Engineer: How does a nanobody hold on to a mostly helical surface where acidic and polar side chains surround a few hydrophobic ones? That is the problem at this site on DNA protection during starvation protein, from Bacilli.

The target sequence is: MKTINSVDTKEFLNHQVANLNVFTVKIHQIHWYMRGHNFFTLHEKMDDLYSEFGEQMDEVAERLLAIGGSPFSTLKEFLENASVEEAPYTKPKTMDQLMEDLVGTLELLRDEYKQGIELTDKEGDDVTNDMLIAFKASIDKHIWMFKAFLGKAPLE

The starting nanobody is: QVQLVESGGGLVQAGGSLRLACIASGRGFRSFSMAWFRQAPGKEREFVAAISRNGETTYYGESVKGRFTISRDNAKNTVYLQMNRLKPEDTAVYFCAATRLFRIDDLTESDFDFWGQGTQVTVSS

Folding the sequences together gives this model.
Amino acid sequence: MKTINSVDTKEFLNHQVANLNVFTVKIHQIHWYMRGHNFFTLHEKMDDLYSEFGEQMDEVAERLLAIGGSPFSTLKEFLENASVEEAPYTKPKTMDQLMEDLVGTLELLRDEYKQGIELTDKEGDDVTNDMLIAFKASIDKHIWMFKAFLGKAPLE
Amino acid sequence: QVQLVESGGGLVQAGGSLRLACIASGRGFRSFSMAWFRQAPGKEREFVAAISRNGETTYYGESVKGRFTISRDNAKNTVYLQMNRLKPEDTAVYFCAATRLFRIDDLTESDFDFWGQGTQVTVSS
Repeated sequence: MKTINSVDTKEFLNHQVANLNVFTVKIHQIHWYMRGHNFFTLHEKMDDLYSEFGEQMDEVAERLLAIGGSPFSTLKEFLENASVEEAPYTKPKTMDQLMEDLVGTLELLRDEYKQGIELTDKEGDDVTNDMLIAFKASIDKHIWMFKAFLGKAPLE
Repeated sequence: QVQLVESGGGLVQAGGSLRLACIASGRGFRSFSMAWFRQAPGKEREFVAAISRNGETTYYGESVKGRFTISRDNAKNTVYLQMNRLKPEDTAVYFCAATRLFRIDDLTESDFDFWGQGTQVTVSS
């Protein structure tokens, strides 16, 4: 038996349940309001992201249950506990502005997952650690690809 | 984003107690680990105590361990510092700070992105 899954690991996972719920709402906002160049391709890409992060959300919540935690499960809880920010769509935004916001959110998740990887390694929770490594790797790839869409140079 | 306002400072005799409060406004209080730092005149800011997002894990600087207790009330968006058996060397401006880091040990000033304006605590002999 490994070192007991600490309150810190359960707290971290539940925070990500909240983050991922708010993020999927943000992905839909981008999906619905995007306009302009590359619309058809990026519109479909948002569906892919929605599916992927929905699956991550479910796996995080189920891992939390498996280690004895209780996932947040209401919209109020998600909003109160998430680091991911949201705002009503009140002004038109360019495709670049929407993709910049998406990248910023992905970077927030990446940085938090990095902390979760360190936390679970310290606690000896190999299963959670492995899951978070896989999810962060996918997030790293998305950040690279959307930055490339924005024309960012590798050293920018 | 998050704004922090400290209160509860003042003048107290050595051996006395004070309770500081830090009220957060804005969104996302529950998404932060919280800490207290202090700064005596002419000195660098010193870590005092930190508390996890759900309030269940705490960490204390060696100079205050056993005398100070950090707590938080997430329903009121407030962090507290209960200071007991105060000494003249506890005299400082006390700052509330917020971080998105999940760890609460080995924190330094640079780990925190959001700070209050500070509240003066003066301990007379």

Analyst: Every structure and outcome here is a model's prediction, not a measurement. Numbering is sequential along each chain, with no antibody scheme.

In the binder's CDR1, Arg27 hydrogen-bonds to the backbone of target Leu79, and Arg30 forms a salt bridge with target Glu80. In CDR2, Arg53 and Asn54 rest against target Glu11 and hydrogen-bond to it through their backbones. In CDR3, Leu101 and Phe102 supply hydrophobic packing, and Asp105 pairs with target Lys122. The best design so far always serves as the template.

Engineer: What happens with Glu56Ile in CDR2 and Phe102His in CDR3?

Analyst: That variant is predicted to bind far worse, with no reliable pose. Binder Glu56 has no steady contact, but Phe102 lies against target Phe12, His15, Glu112 and Gln115. A smaller, more polar ring probably suits that patch poorly, though the two mutations aren't separated.

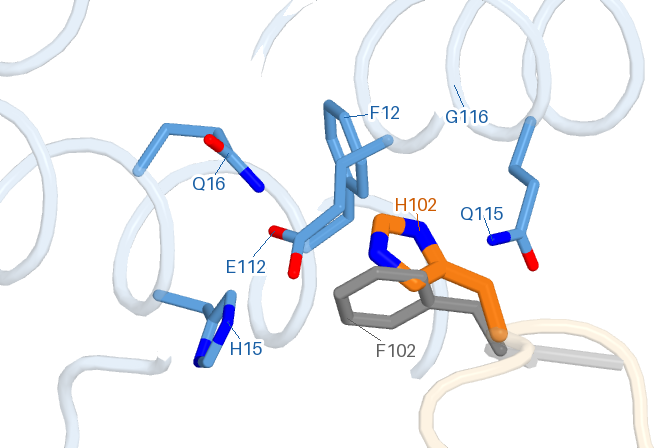
Phe102His is overlaid on the template's pose near target Phe12, His15 and Gln115, with the old side chain gray, the new one orange and target residues blue. These views use one predicted model apiece and draw its polar contacts as dashes; a bond that most other predictions lack is treated as absent in the text.

Engineer: And Arg103Ile in CDR3?

Analyst: It comes out ahead in the prediction and becomes the template. The arginine has no steady partner, whereas isoleucine packs against target Glu118 and Leu119. A compact hydrocarbon plausibly covers the leucine and the glutamate's carbon stem better than a flexible, charged chain.

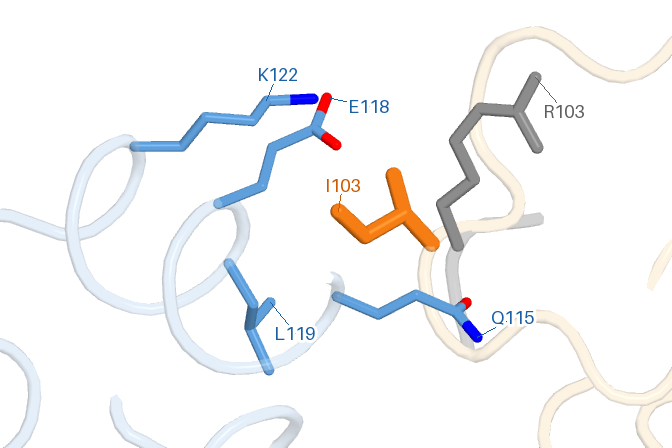
Arg103Ile is shown beside target Glu118 and Leu119.

Engineer: What about Arg53Gly with Asn54Tyr in CDR2?

Analyst: The pair falls far behind in the prediction and cannot be placed with confidence. Both original residues grip target Glu11. Glycine adds flexibility and tyrosine adds bulk, so either might disturb the backbone that makes those hydrogen bonds.

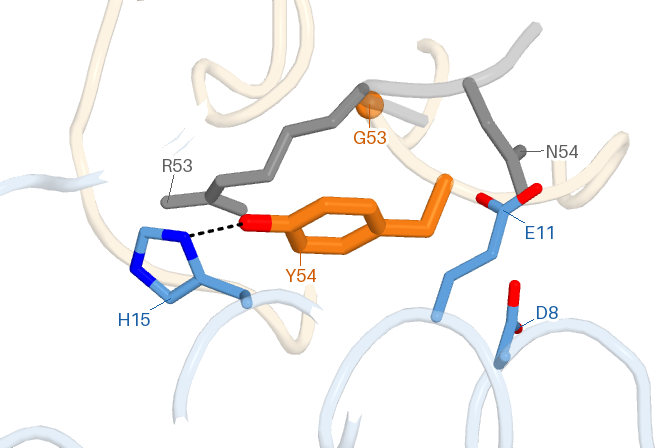
Arg53Gly and Asn54Tyr appear with target Asp8, Glu11 and His15.

Engineer: How does Asn54His fare alone?

Analyst: It is predicted to bind much worse. Histidine touches target Glu11 and Phe72, but this position's backbone hydrogen bond to Glu11 disappears, and binder Glu56 ends up near that same carboxylate. The added packing apparently cannot pay for a lost bond and neighboring negative charges.

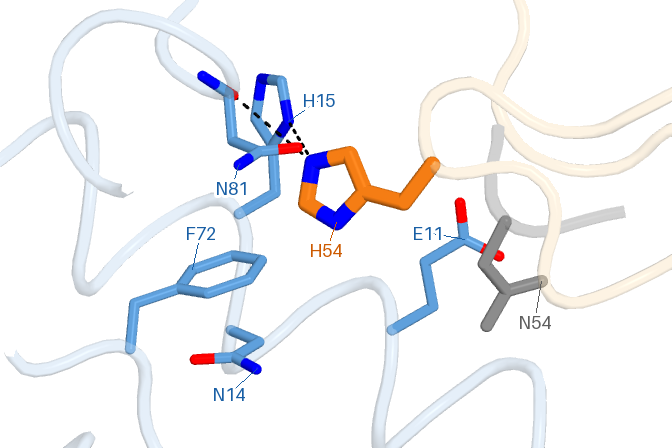
Asn54His is shown near target Glu11 and Phe72.

Engineer: Suppose CDR3 takes Arg100Ser and Asp105Ile?

Analyst: Predicted binding is far worse, and no dependable pose emerges. Binder Arg100 only grazes target Ser83 and Gln115, while Asp105 has the salt bridge to target Lys122, which isoleucine cannot make. Losing that bridge or reshaping the loop could be responsible.

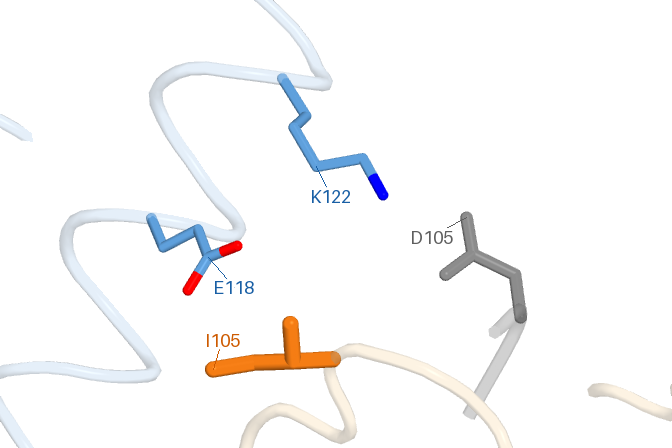
Asp105Ile is overlaid on the template's pose beside target Glu118 and Lys122.

Engineer: What do Asn54Asp and Ile103Leu do together?

Analyst: They come out far behind in the prediction, in a different pose. Binder Leu103 now meets target Val7, Phe12, Gln115 and Leu119, with a backbone hydrogen bond to Gln115, but Asp54 has no lasting contact. Repulsion between aspartate and target Glu11 is a reasonable suspect, although the leucine may contribute.

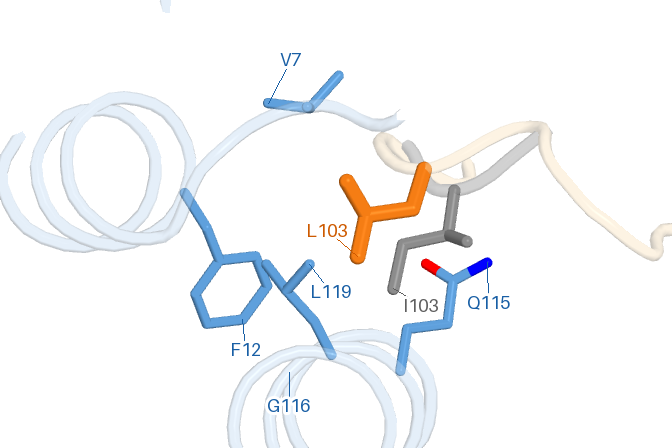
Ile103Leu is shown near target Val7, Phe12, Gln115 and Leu119, with the old binder laid onto the new pose.

Engineer: And Ser52Tyr in CDR2?

Analyst: It is predicted to bind far worse. The template's serine hydrogen-bonds to target Glu11, while tyrosine lies against target Ile4, Asn5 and Ser6 in a shifted pose. Some new contacts form, including a hydrogen bond from binder Arg100 to target Ser83. However, binder Arg53 and Asn54 lose their backbone bonds to Glu11, and binder Thr57 loses its bond to target Asp8. The ring seems too large for the original arrangement.

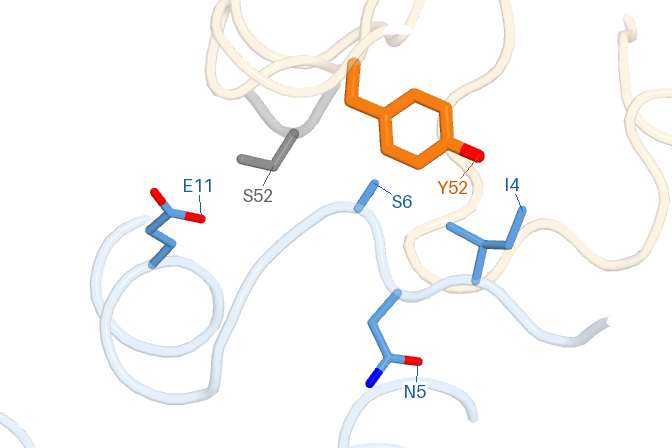
Ser52Tyr appears with target Ile4, Asn5, Ser6 and Glu11.

Engineer: What if Arg30Gln in CDR1 accompanies Asn54His?

Analyst: That variant comes out behind in the prediction. Glutamine keeps the packing against target Glu80 and Asn81 but trades the Glu80 salt bridge for a hydrogen bond to Asn81, which binder His54 also bonds to. Binder positions 53 and 54 lose their backbone bonds to target Glu11, and binder Glu56 again approaches it. The setback is smaller than with Asn54His alone, so Arg30Gln isn't clearly harmful.

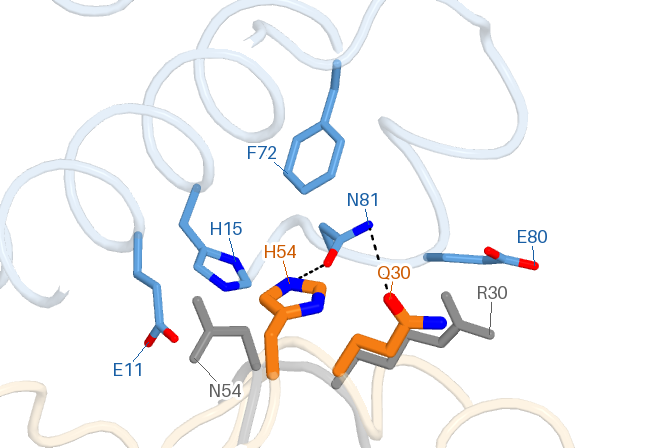
Arg30Gln and Asn54His are shown with target Glu11, Glu80 and Asn81.

Engineer: How about Arg53Tyr with Phe102Ile?

Analyst: The result is much worse predicted binding, without a trustworthy pose. Tyrosine removes a positive charge beside target Glu11, and isoleucine removes the flat ring against target Phe12 and His15. Either loss could matter.

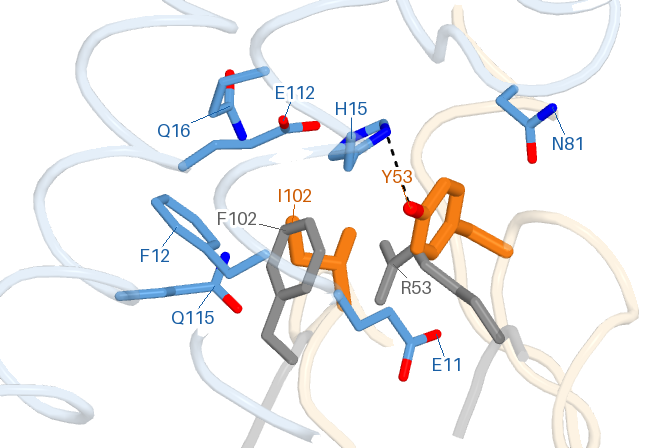
Arg53Tyr and Phe102Ile appear near target Glu11, Phe12 and His15.

Engineer: What does Leu101Pro do in CDR3?

Analyst: It lands far behind in the prediction, and its placement is uncertain. Leucine rests on target Gln115. Proline shortens the side chain and constrains the backbone, which may also misalign the binder's neighboring Phe102.

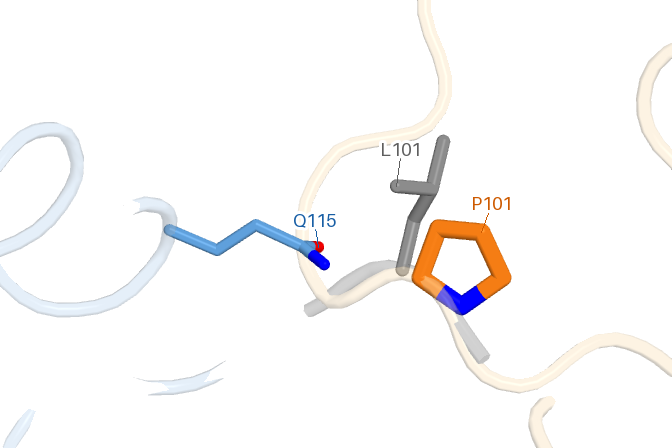
Leu101Pro is shown beside target Gln115.

Engineer: And Asn54Ser with Phe102Leu?

Analyst: These are predicted to bind far worse, with no convincing pose. Serine shortens a residue touching target Glu11. Leucine remains hydrophobic but offers no aromatic face to target Phe12 and His15. I suspect the missing ring, though this pair alone cannot establish that.

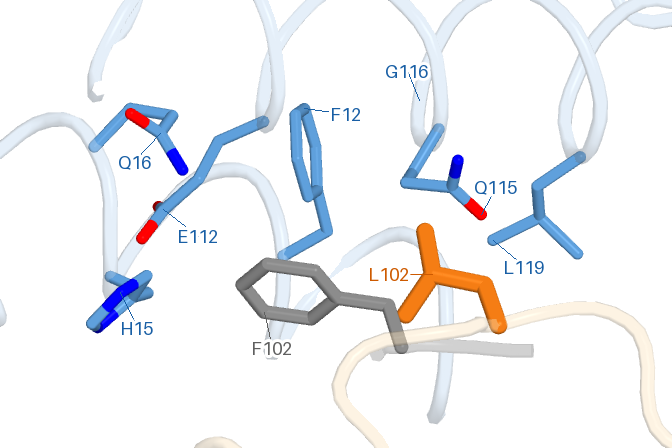
Phe102Leu is shown among target Phe12, His15, Glu112 and Gln115.

Engineer: What about Asn54Ser with Glu109Pro in CDR3?

Analyst: This variant is predicted to bind better, and both mutations enter the template. Binder Ser54 keeps the backbone bond to target Glu11 and replaces asparagine's packing with another hydrogen bond, a natural role for a small hydroxyl beside a carboxylate. Binder position 109 has no steady contact before or after, but proline might stiffen the loop, so the credit stays undivided. The result also points toward Phe102Leu as the previous variant's problem.

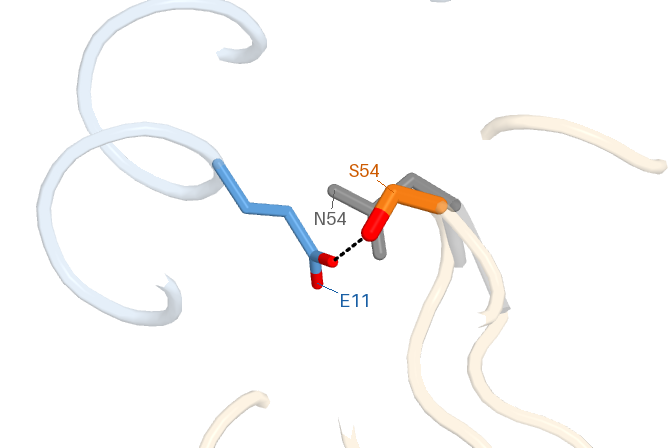
Asn54Ser is shown beside target Glu11.

Engineer: How do Ser31Ala in CDR1 and Phe112Ala in CDR3 compare?

Analyst: They come out ahead in the prediction and are both carried forward. Binder position 31 just brushes target His15 and the stretch from Glu80 to Ser83 with either side chain, and binder position 112 stays without a steady partner. The contacts don't explain this gain.

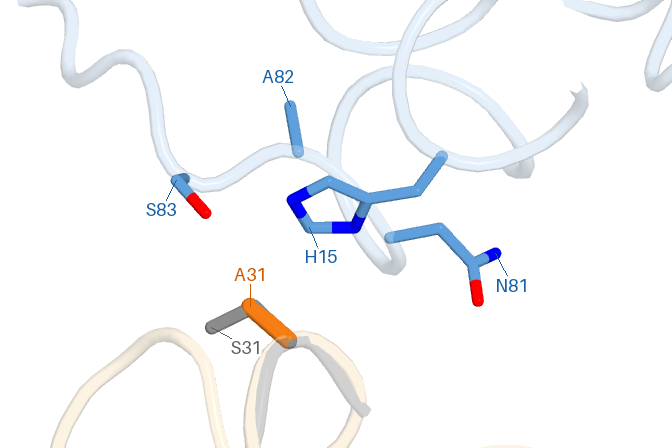
Ser31Ala appears with target His15, Asn81, Ala82 and Ser83.

Engineer: What happens with Arg53Phe?

Analyst: It is predicted to bind much worse. Arginine's packing and backbone bond to target Glu11 give way to a glancing touch, although binder Ser54 gains some packing there. This single mutation suggests that arginine's charge or flexibility helps seat the loop against the carboxylate.

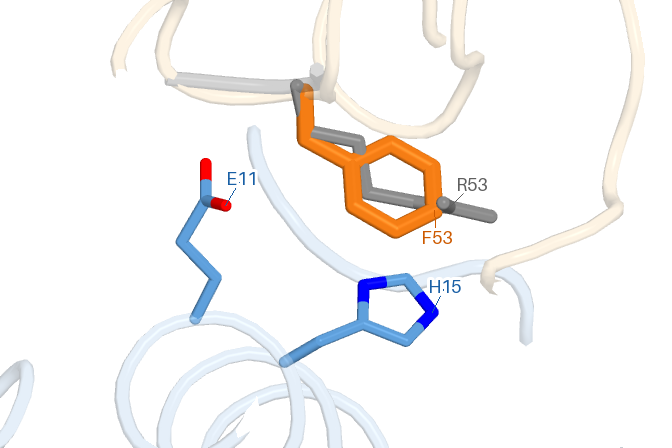
Arg53Phe is shown near target Glu11 and His15.

Engineer: And Ser52Leu?

Analyst: The prediction puts it behind the template. Leucine packs against target Asp8 and Glu11 but cannot make serine's hydrogen bond to Glu11. Hydrocarbon beside acidic residues appears a poor exchange for that hydroxyl.

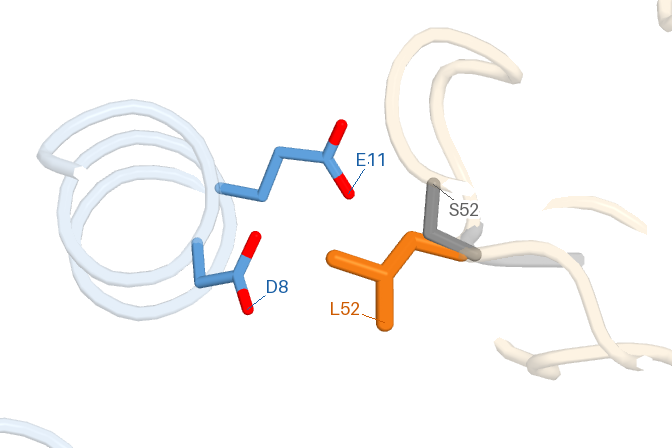
Ser52Leu is shown beside target Asp8 and Glu11.

Engineer: What about Ala31Pro in CDR1 with Tyr59Val in CDR2?

Analyst: Together they are predicted to bind worse. Proline turns a light touch into packing against target Asn81 and Ala82, and binder Arg27 gains a hydrogen bond to the Ala82 backbone and a salt bridge with target Glu85. Valine loses tyrosine's faint contact with target Asp8. The contacts don't account for the decline, which might reflect backbone strain or lost support within the binder.

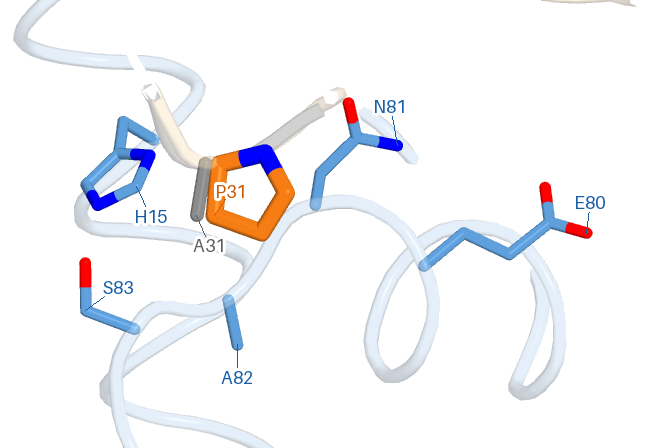
Ala31Pro appears with target Asn81 and Ala82.

Engineer: Which design is best overall?

Analyst: The one carrying Ser31Ala, Asn54Ser, Arg103Ile, Glu109Pro and Phe112Ala. It is predicted to bind far better than the start, with a confidently modelled interface.

Its sequence is: QVQLVESGGGLVQAGGSLRLACIASGRGFRAFSMAWFRQAPGKEREFVAAISRSGETTYYGESVKGRFTISRDNAKNTVYLQMNRLKPEDTAVYFCAATRLFIIDDLTPSDADFWGQGTQVTVSS

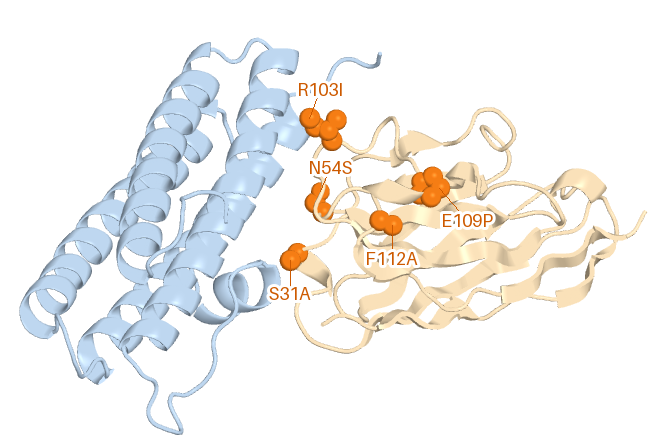
The final complex shows the target in pale blue and the binder in pale orange, with side chains that differ from the start as orange spheres.

Engineer: So what does this target want from a binder?

Analyst: The predictions favor a polar grip on target Glu11, with small hydroxyl side chains at binder positions 52 and 54 and arginine at 53. Nearby, binder Thr57 hydrogen-bonds to target Asp8, and binder Glu56 packs against target Val7. In CDR3, they favor aromatic Phe102 against target Phe12, His15, Glu112 and Gln115, although it is only ever mutated alongside another residue, and hydrophobic Ile103 against target Glu118 and Leu119. Binder Arg30 adds a salt bridge to target Glu80, whose importance remains unresolved.

They disfavor bulky replacements at binder positions 52 and 54, an aromatic ring at 53, proline at 101 and, probably, negative charge near target Glu11. In these predictions, extra contacts elsewhere do not make up for losing hydrogen bonds to that glutamate.